# Design review: a nanobody against a phage tail collar protein

A glutamine on one of the target's helices stood out at this site, because the starting nanobody wrapped its CDR2 loop around it. The target was a phage tail collar domain-containing protein from the Terrabacteria group.

Target sequence: MDCFIGQIELFPYNFVPQDWIACEGQLLQINANQALYSLLGARYGGNGSTTFGIPNLRGAEPVPGMIYCMALVGLYPMRS

Starting nanobody: QVQLQESGGGLVQPGGSLRLSCAASGSSISGAAVGWYRQAPGKQREPVAISFILGSTEYAEPVKGRFTISRDNAQNKVYLQMNSLKPEDTAVYYCWLWIVKTLEDSWGQGTQVTVSS

Predicted complex (target, then binder):
């Protein structure tokens, strides 16, 4: 695992890789994603108590068929 | 305004143990990620152990199996049990608190841990 949790990458696949999620504005459970929640808060949606949201990047892809995905596991990034 | 006070640092021989404590005031830690970072001379500050708001933990690889973070939300304290200490663990250890709802962090002043024969 060589990425940071919450890192967004553009993939040329027609599927979402294991341990990633497509950036489509979904709500995630805080209890299952506590590290990611600590980085994002509720700024992309959710109630901030049990759920939080991730960015919606549908339609922002430079080429049709590519997918923006966010890493659900990885290194916790250094704060500056 | 959140204030963090570390204690428990000191000089210890290789293979020894220390327990660091951090007392928080000014805010409850129950809504916060809390943890420990360390900085050796001439190096960047790095995460050591983090306890998240619902009990998940993360550890840096060099300390896995040797260090244990715990928190006491009722007493507003965070602990780091450090076992099997090595000279490479020598650093200033900082208590860290991150309030997710306000996106604000707070740092302690640091406590020196020195592992040397």
């Amino acid at each position: 695992m060589d990425c940071f949790i919450g890192q967004i990458e553009l993939f040329p696949y027609n599927f979402v890789p294991q341990d990633w999620i497509a950036c489509e504005g979904q709500l995630l459970q805080i209890n299952a994603n506590q590290a990611l929640y600590s980085l994002l808060g509720a700024r992309y949606g959710g109630n901030g108590s049990t759920t939080f949201g991730i960015p919606n990047l549908r339609g922002a892809e430079p080429v049709p068929g590519m997918i923006y995905c966010m890493a659900l596991v990885g290194l916790y990034p250094m704060r500056s | 305004q959140v204030q963090l006070q570390e204690s428990g640092g000191g000089l210890v021989q290789p293979g020894g143990s220390l327990r660091l404590s951090c007392a928080a005031s000014g805010s409850s830690i129950s809504g916060a990620a809390v943890g420990w970072y360390r900085q050796a001379p001439g190096k960047q500050r790095e995460p050591v152990a983090i306890s998240f708001i619902l009990g998940s933990t993360e550890y840096a690889e060099p300390v896995k199996g040797r260090f244990t973070i715990s928190r006491d939300n009722a007493q507003n304290k965070v602990y780091l049990q450090m076992n099997s200490l090595k000279p490479e663990d020598t650093a200033v250890y900082y208590c860290w608190l991150w309030i997710v709802k306000t996106l604000e962090d707070s740092w302690g002043q640091g406590t020196q841990v020195t592992v040397s024969s």

Numbering runs sequentially along each chain, not by an antibody scheme. All structures and binding outcomes here were computed, and none was measured.

The glutamine was target Q34. Nearby lay the target's helical Y37, S38 and L39, and a loop running from G74 to R79. Each step changed the binder, starting from the best design so far, and was compared with that design.

## 1. Positions 50 and 52

The first step changed I to W at position 50 and F to Y at position 52, both in CDR2. I50 had touched target Y76, while F52 lay against target Q34, A35, S38 and Y76. On this prediction, the pair would make binding weaker, and it was dropped. The variant had no reliable placement on the target. Either larger side chain may have crowded Y76.

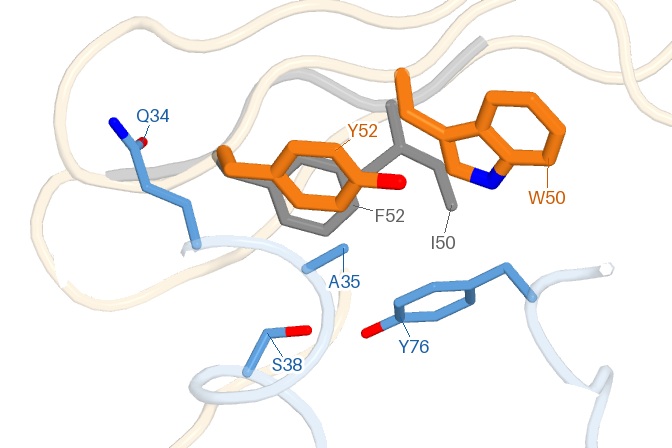
I to W at position 50 and F to Y at position 52 near target Q34, A35, S38 and Y76, with old side chains gray, new ones orange and target residues blue. Here and below, any dashes link polar atoms that lie close in one sampled model; the text follows the consensus of the predictions, so the two can differ.

## 2. Position 56

Next came S to M at position 56, where serine had touched target Q34 and hydrogen-bonded to it through backbone and side chain. Predicted binding was level with the best design so far, which stayed in place. Methionine kept the backbone bond and the packing, so the hydroxyl's bond seemed dispensable.

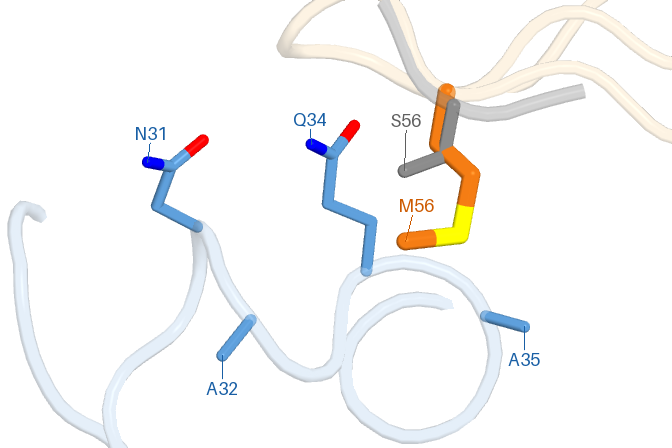
S to M at position 56, with target N31, A32, Q34 and A35.

## 3. Position 52

F to L at position 52 removed the ring lying between the target's helix and Y76. Much weaker binding was computed, and the change was discarded. No dependable pose emerged. Leucine is also hydrophobic, but probably could not span those surfaces as the flat ring had.

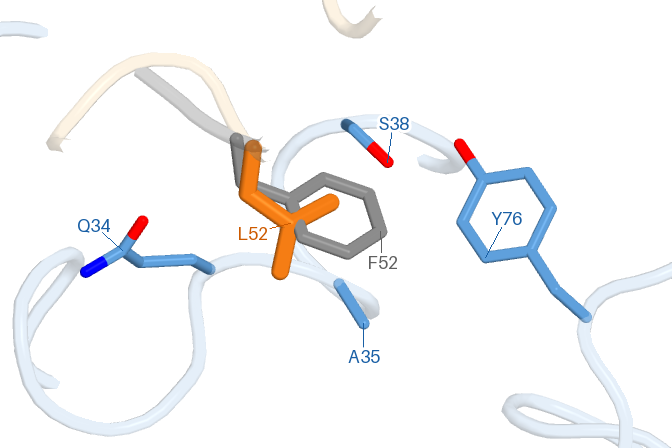
F to L at position 52, with target Q34, A35, S38 and Y76.

## 4. Position 58

E to Q at position 58 neutralized a CDR2 residue with no steady target contact. Predicted binding went up, and Q58 was carried forward. It hydrogen-bonded to the backbone of target G74, plausibly because an amide can donate to a carbonyl where a carboxylate cannot. The binder's framework also gained contacts: its Y37 bonded to the backbone of target P77 and touched R79, and its R45 paired backbones with R79.

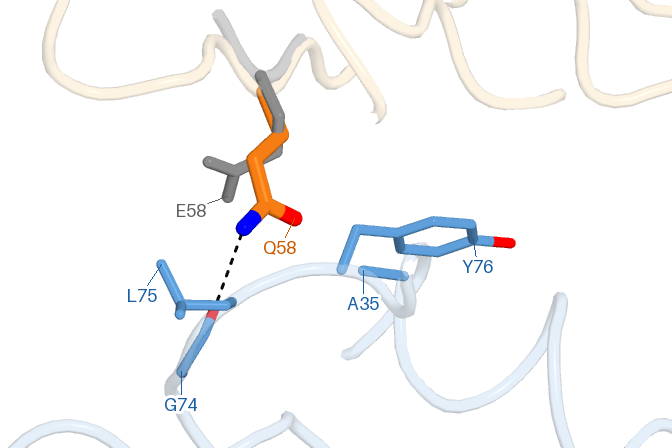
E to Q at position 58, with target A35, G74, L75 and Y76.

## 5. Positions 56 and 105

S to T at position 56 came with D to E at position 105, in CDR3. S56 had bonded to target Q34, and D105 had formed a salt bridge with target R79. With both changes, predicted affinity rose, and both were kept.

T56 preserved serine's contacts, while E105 rested against R79 without the bridge. The previous step's framework gains disappeared, but binder R45, W98 and V100 picked up contacts with target M78, R79 and G41, respectively. Neither change could be credited alone.

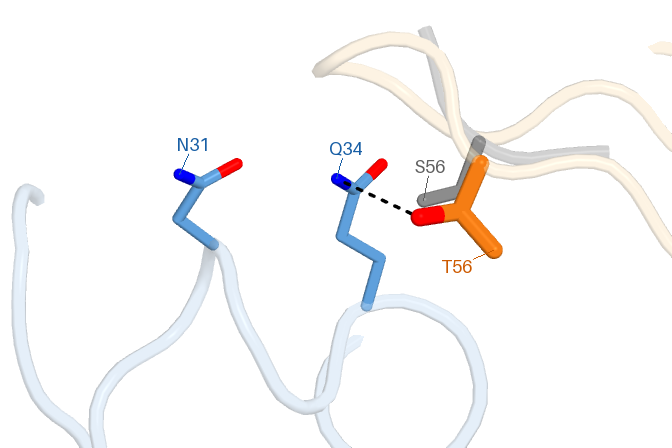
S to T at position 56, with target N31 and Q34.

## 6. Positions 53 and 55

This step combined I to F at position 53 with G to A at position 55. I53 had touched target Y37, and G55's backbone had bonded to target Q34. The binder ended up binding far worse in the prediction, so neither was retained. F53 additionally reached target I30, but A55 lost the bond and only grazed Q34. A distorted turn was one possible cause, though the changes were not separated.

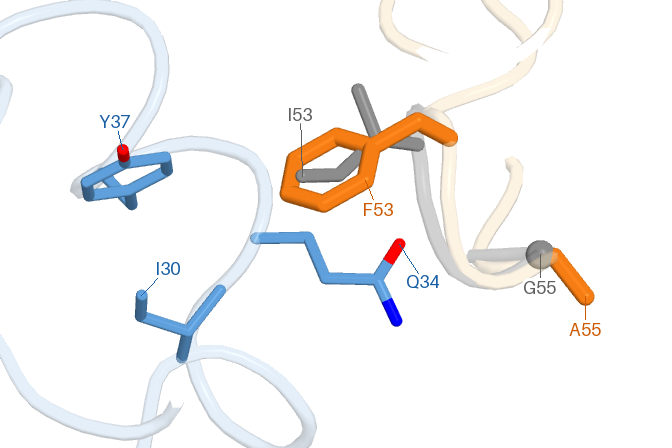
I to F at position 53 and G to A at position 55, with target I30, Q34 and Y37.

## 7. Positions 52 and 101

F to L at position 52 returned alongside K to E at position 101. F52 had bridged the target's helix and Y76, and K101, in CDR3, had bonded to the backbone of target G48. On this prediction, the pair would weaken binding greatly, and it was set aside. The pose was uncertain. Leucine alone had done similar damage, so little was learned about the charge reversal.

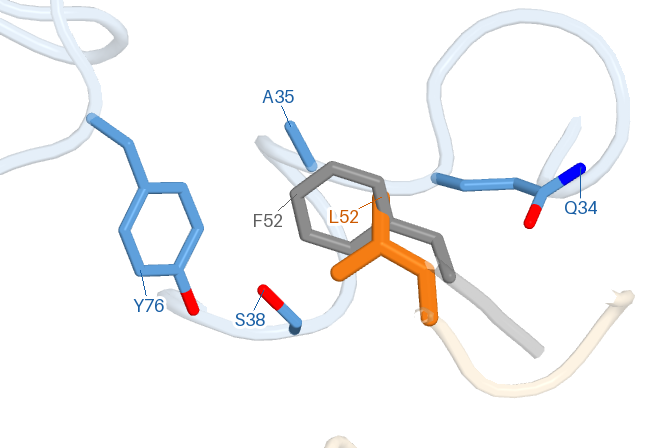
F to L at position 52, with target Q34, A35, S38 and Y76.

## 8. Position 96

W to I at position 96 replaced a CDR3 ring that had rested against target Y76. The result was a large predicted loss of binding, and tryptophan stayed. The variant could not be placed reliably, perhaps because isoleucine left a gap beside the tyrosine.

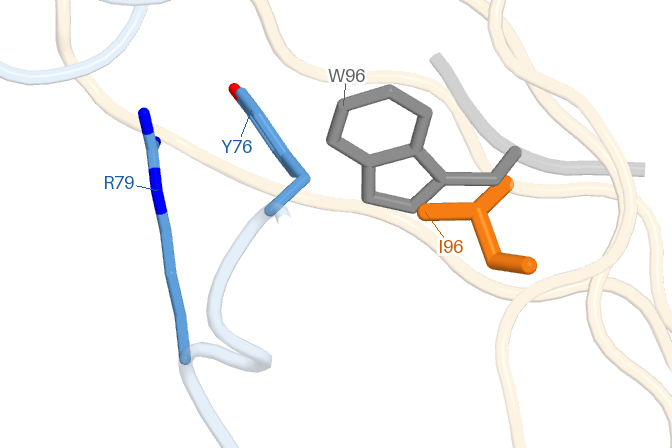
W to I at position 96, with target Y76 and R79.

## 9. Position 101

K to R at position 101 kept the charge of the residue bonded to target G48's backbone. Binding was computed to be far weaker, so lysine remained. Arginine merely brushed target G48 and S49, and binder V100 lost target G41. Charge alone apparently did not suffice, and the broader tip may have fitted poorly.

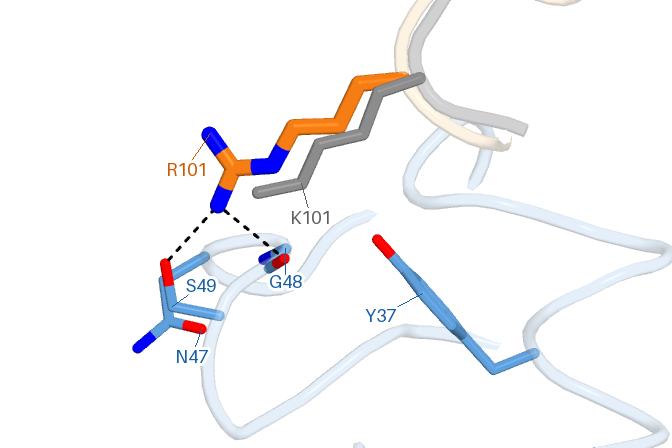
K to R at position 101, with target Y37, N47, G48 and S49.

## 10. Position 54

L to F at position 54 enlarged a CDR2 residue that had touched target N31 and Q34 and bonded to Q34 through its backbone. Predicted binding stayed about flat, and leucine was retained. Phenylalanine kept those contacts and reached target I30, suggesting spare room but little reward for filling it.

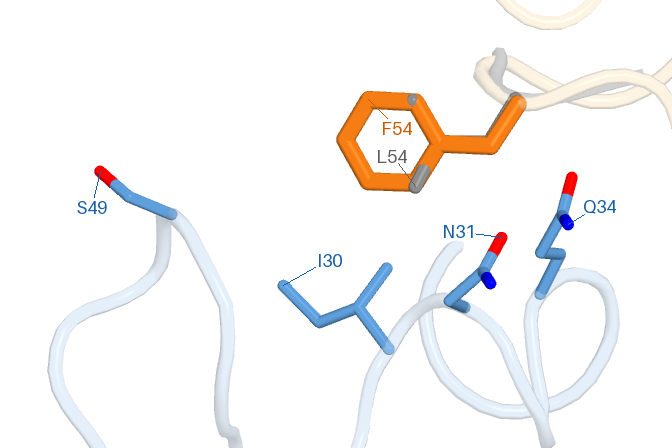
L to F at position 54, with target I30, N31, Q34 and S49.

## 11. Position 55

G to Y at position 55 added a ring where only backbone had bonded to target Q34. Predicted affinity fell, and the change was dropped. The bond survived, but distant contacts shifted: binder R45 and W107 left target M78 and W98 left R79, while binder Y37 and Q44 gained contacts on that loop. The whole binder may have resettled slightly.

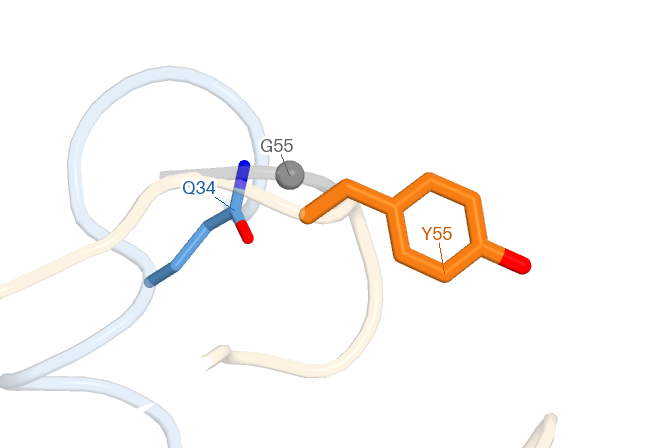
G to Y at position 55, with target Q34.

## 12. Position 55

G to K at position 55 put a flexible, charged side chain at the same backbone contact with target Q34. The binder was predicted to bind much worse, and glycine stayed. The bond again persisted, but binder V100 and K101 lost target G41 and G48. A disturbance in CDR2 seemed to have reached CDR3.

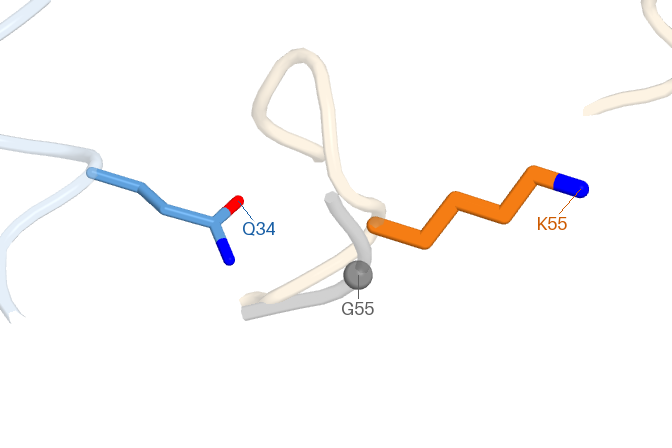
G to K at position 55, with target Q34.

## 13. Positions 52 and 54

F to W at position 52 was paired with L to Q at position 54. F52 had touched target Q34, A35, S38 and Y76, and L54 had covered N31 and Q34. On this prediction, binding would be far weaker, and both were discarded. No trustworthy pose was found. An oversized ring or the loss of hydrophobic cover could have been responsible.

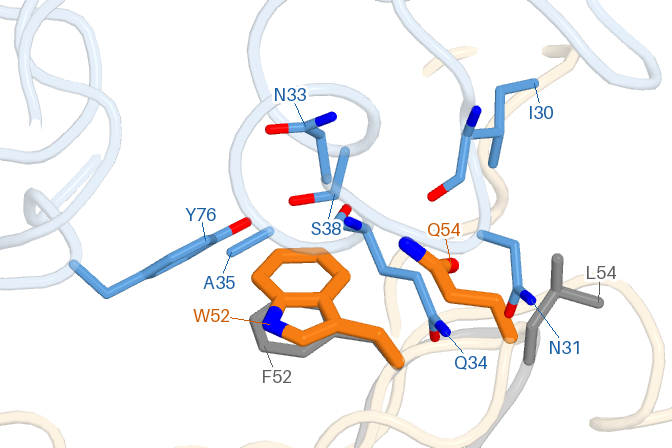
F to W at position 52 and L to Q at position 54, laid onto the earlier design's pose, with target I30, N31, N33, Q34, A35, S38 and Y76.

## 14. Position 55

G to F at position 55 again replaced the glycine bonded to target Q34. The outcome was a large loss in predicted binding, and the change was not kept. As with lysine, the bond held while the contacts with target G41 and G48 vanished. Taken together, the variants suggested that this turn needed glycine's backbone freedom. The contacts did not fully explain tyrosine's milder penalty.

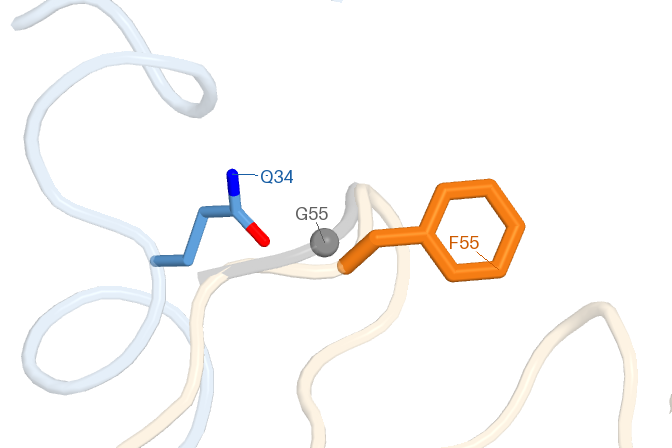
G to F at position 55, with target Q34.

## 15. Position 98

W to R at position 98 replaced a CDR3 residue that had touched target S38 and R79 and bonded to S38's backbone. Tighter binding was computed, and R98 was carried forward.

Arginine bonded to the backbones of target S38 and L39 and lay against L39. Donating to carbonyls near a helix end probably outweighed the like charge of nearby target R79. Binder Y37 moved from target M78 to P77 and R79, Q44 replaced R45 against M78, and V100 lost target G41.

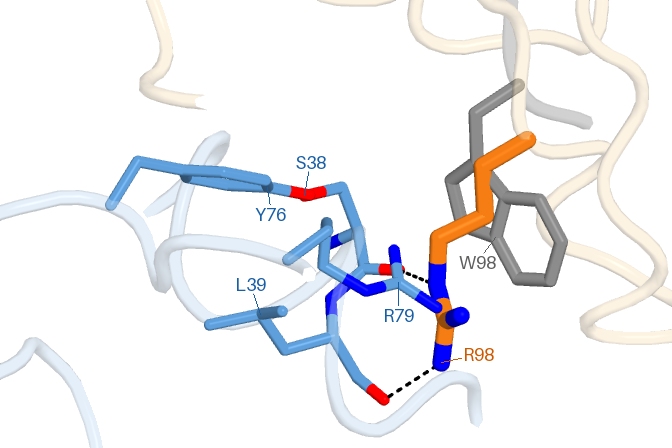
W to R at position 98, with target S38, L39, Y76 and R79.

## 16. Position 98

R to Q at position 98 shortened and neutralized the side chain bonded to target S38 and L39. Predicted binding went down sharply, so arginine stayed. Glutamine only skimmed target S38, Y76 and R79, and binder V100 lost S38. It probably lacked the reach that both arginine and tryptophan had.

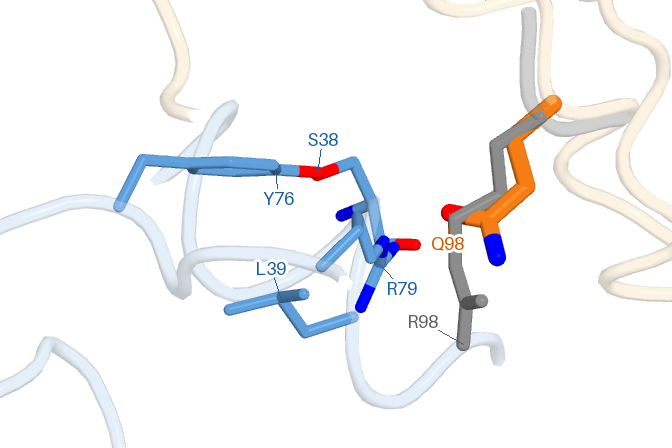
R to Q at position 98, with target S38, L39, Y76 and R79.

## 17. Position 105

E to D at position 105 shortened an acid that by now formed a salt bridge with target R79. Predicted affinity stayed about where it was, and glutamate was retained. Aspartate kept the bridge, and binder E46 gained contact with target M78. Either length appeared adequate, hinting that T56 mattered more in step 5, although the background had since changed.

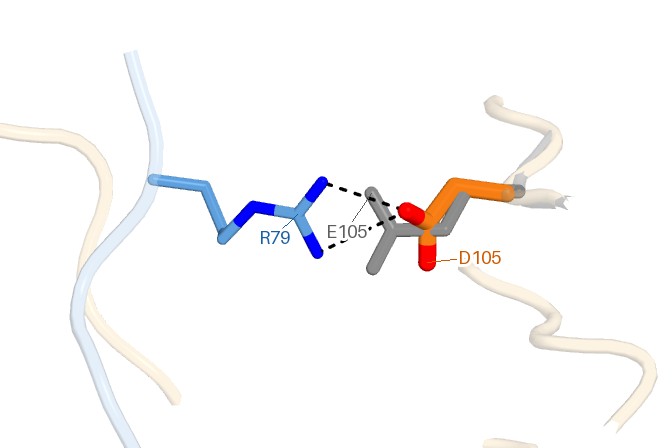
E to D at position 105, with target R79.

## 18. Position 33

A to W at position 33 enlarged a CDR1 residue that had made only glancing contact with target S38. The binder ended up with far weaker predicted binding, and alanine stayed. The pose was unresolved, possibly because the ring had no room against the helix.

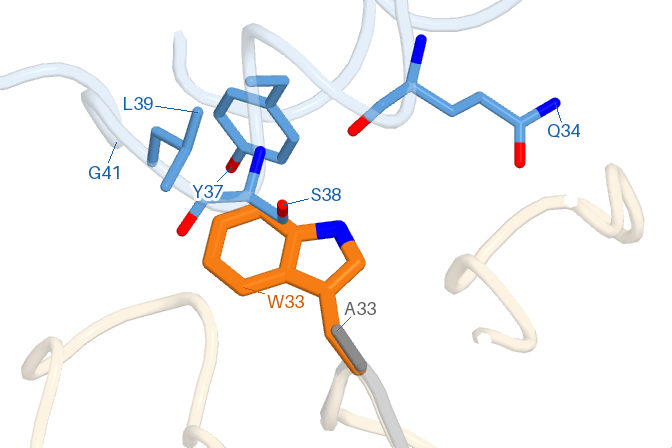
A to W at position 33, laid onto the earlier design's pose, with target Q34, Y37, S38, L39 and G41.

## The final design and what the target favored

The best design overall came from step 15. It carried S to T at position 56, E to Q at position 58, W to R at position 98 and D to E at position 105. Its interface was modelled with confidence, and its predicted binding was far stronger than the start's.

Final nanobody: QVQLQESGGGLVQPGGSLRLSCAASGSSISGAAVGWYRQAPGKQREPVAISFILGTTQYAEPVKGRFTISRDNAQNKVYLQMNSLKPEDTAVYYCWLRIVKTLEESWGQGTQVTVSS

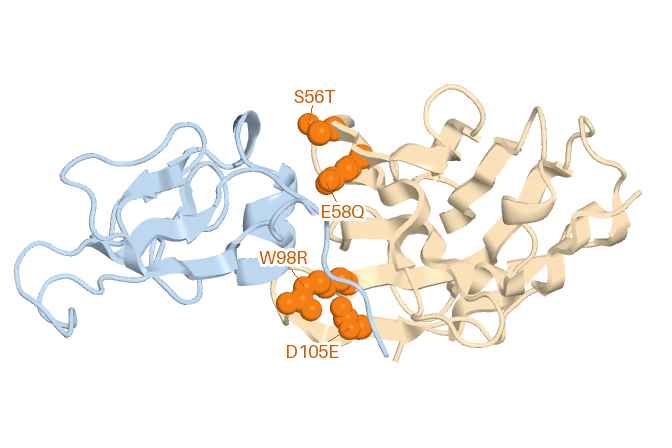
The whole final complex, with the target pale blue, the binder pale orange and the side chains that differ from the start as orange spheres.

The predictions favored a CDR2 backbone bonded to target Q34 through positions 54 to 56, with glycine at 55. Around target Y76, they favored phenylalanine at 52 and tryptophan at 96. Exposed target backbone rewarded hydrogen-bond donors: glutamine at 58 for G74, and arginine at 98 for S38 and L39. Lysine was preferred to arginine at 101. Either acid at 105 paired with target R79, while the binder's framework covered P77 to R79.

Positions 54 and 56 tolerated some variation. The predictions argued against any tested side chain at 55, smaller aliphatic residues at 52 or 96, a shorter neutral residue at 98, and bulk at 33. Larger rings at 50 and 52 also looked unfavorable, though they were tried only in combinations.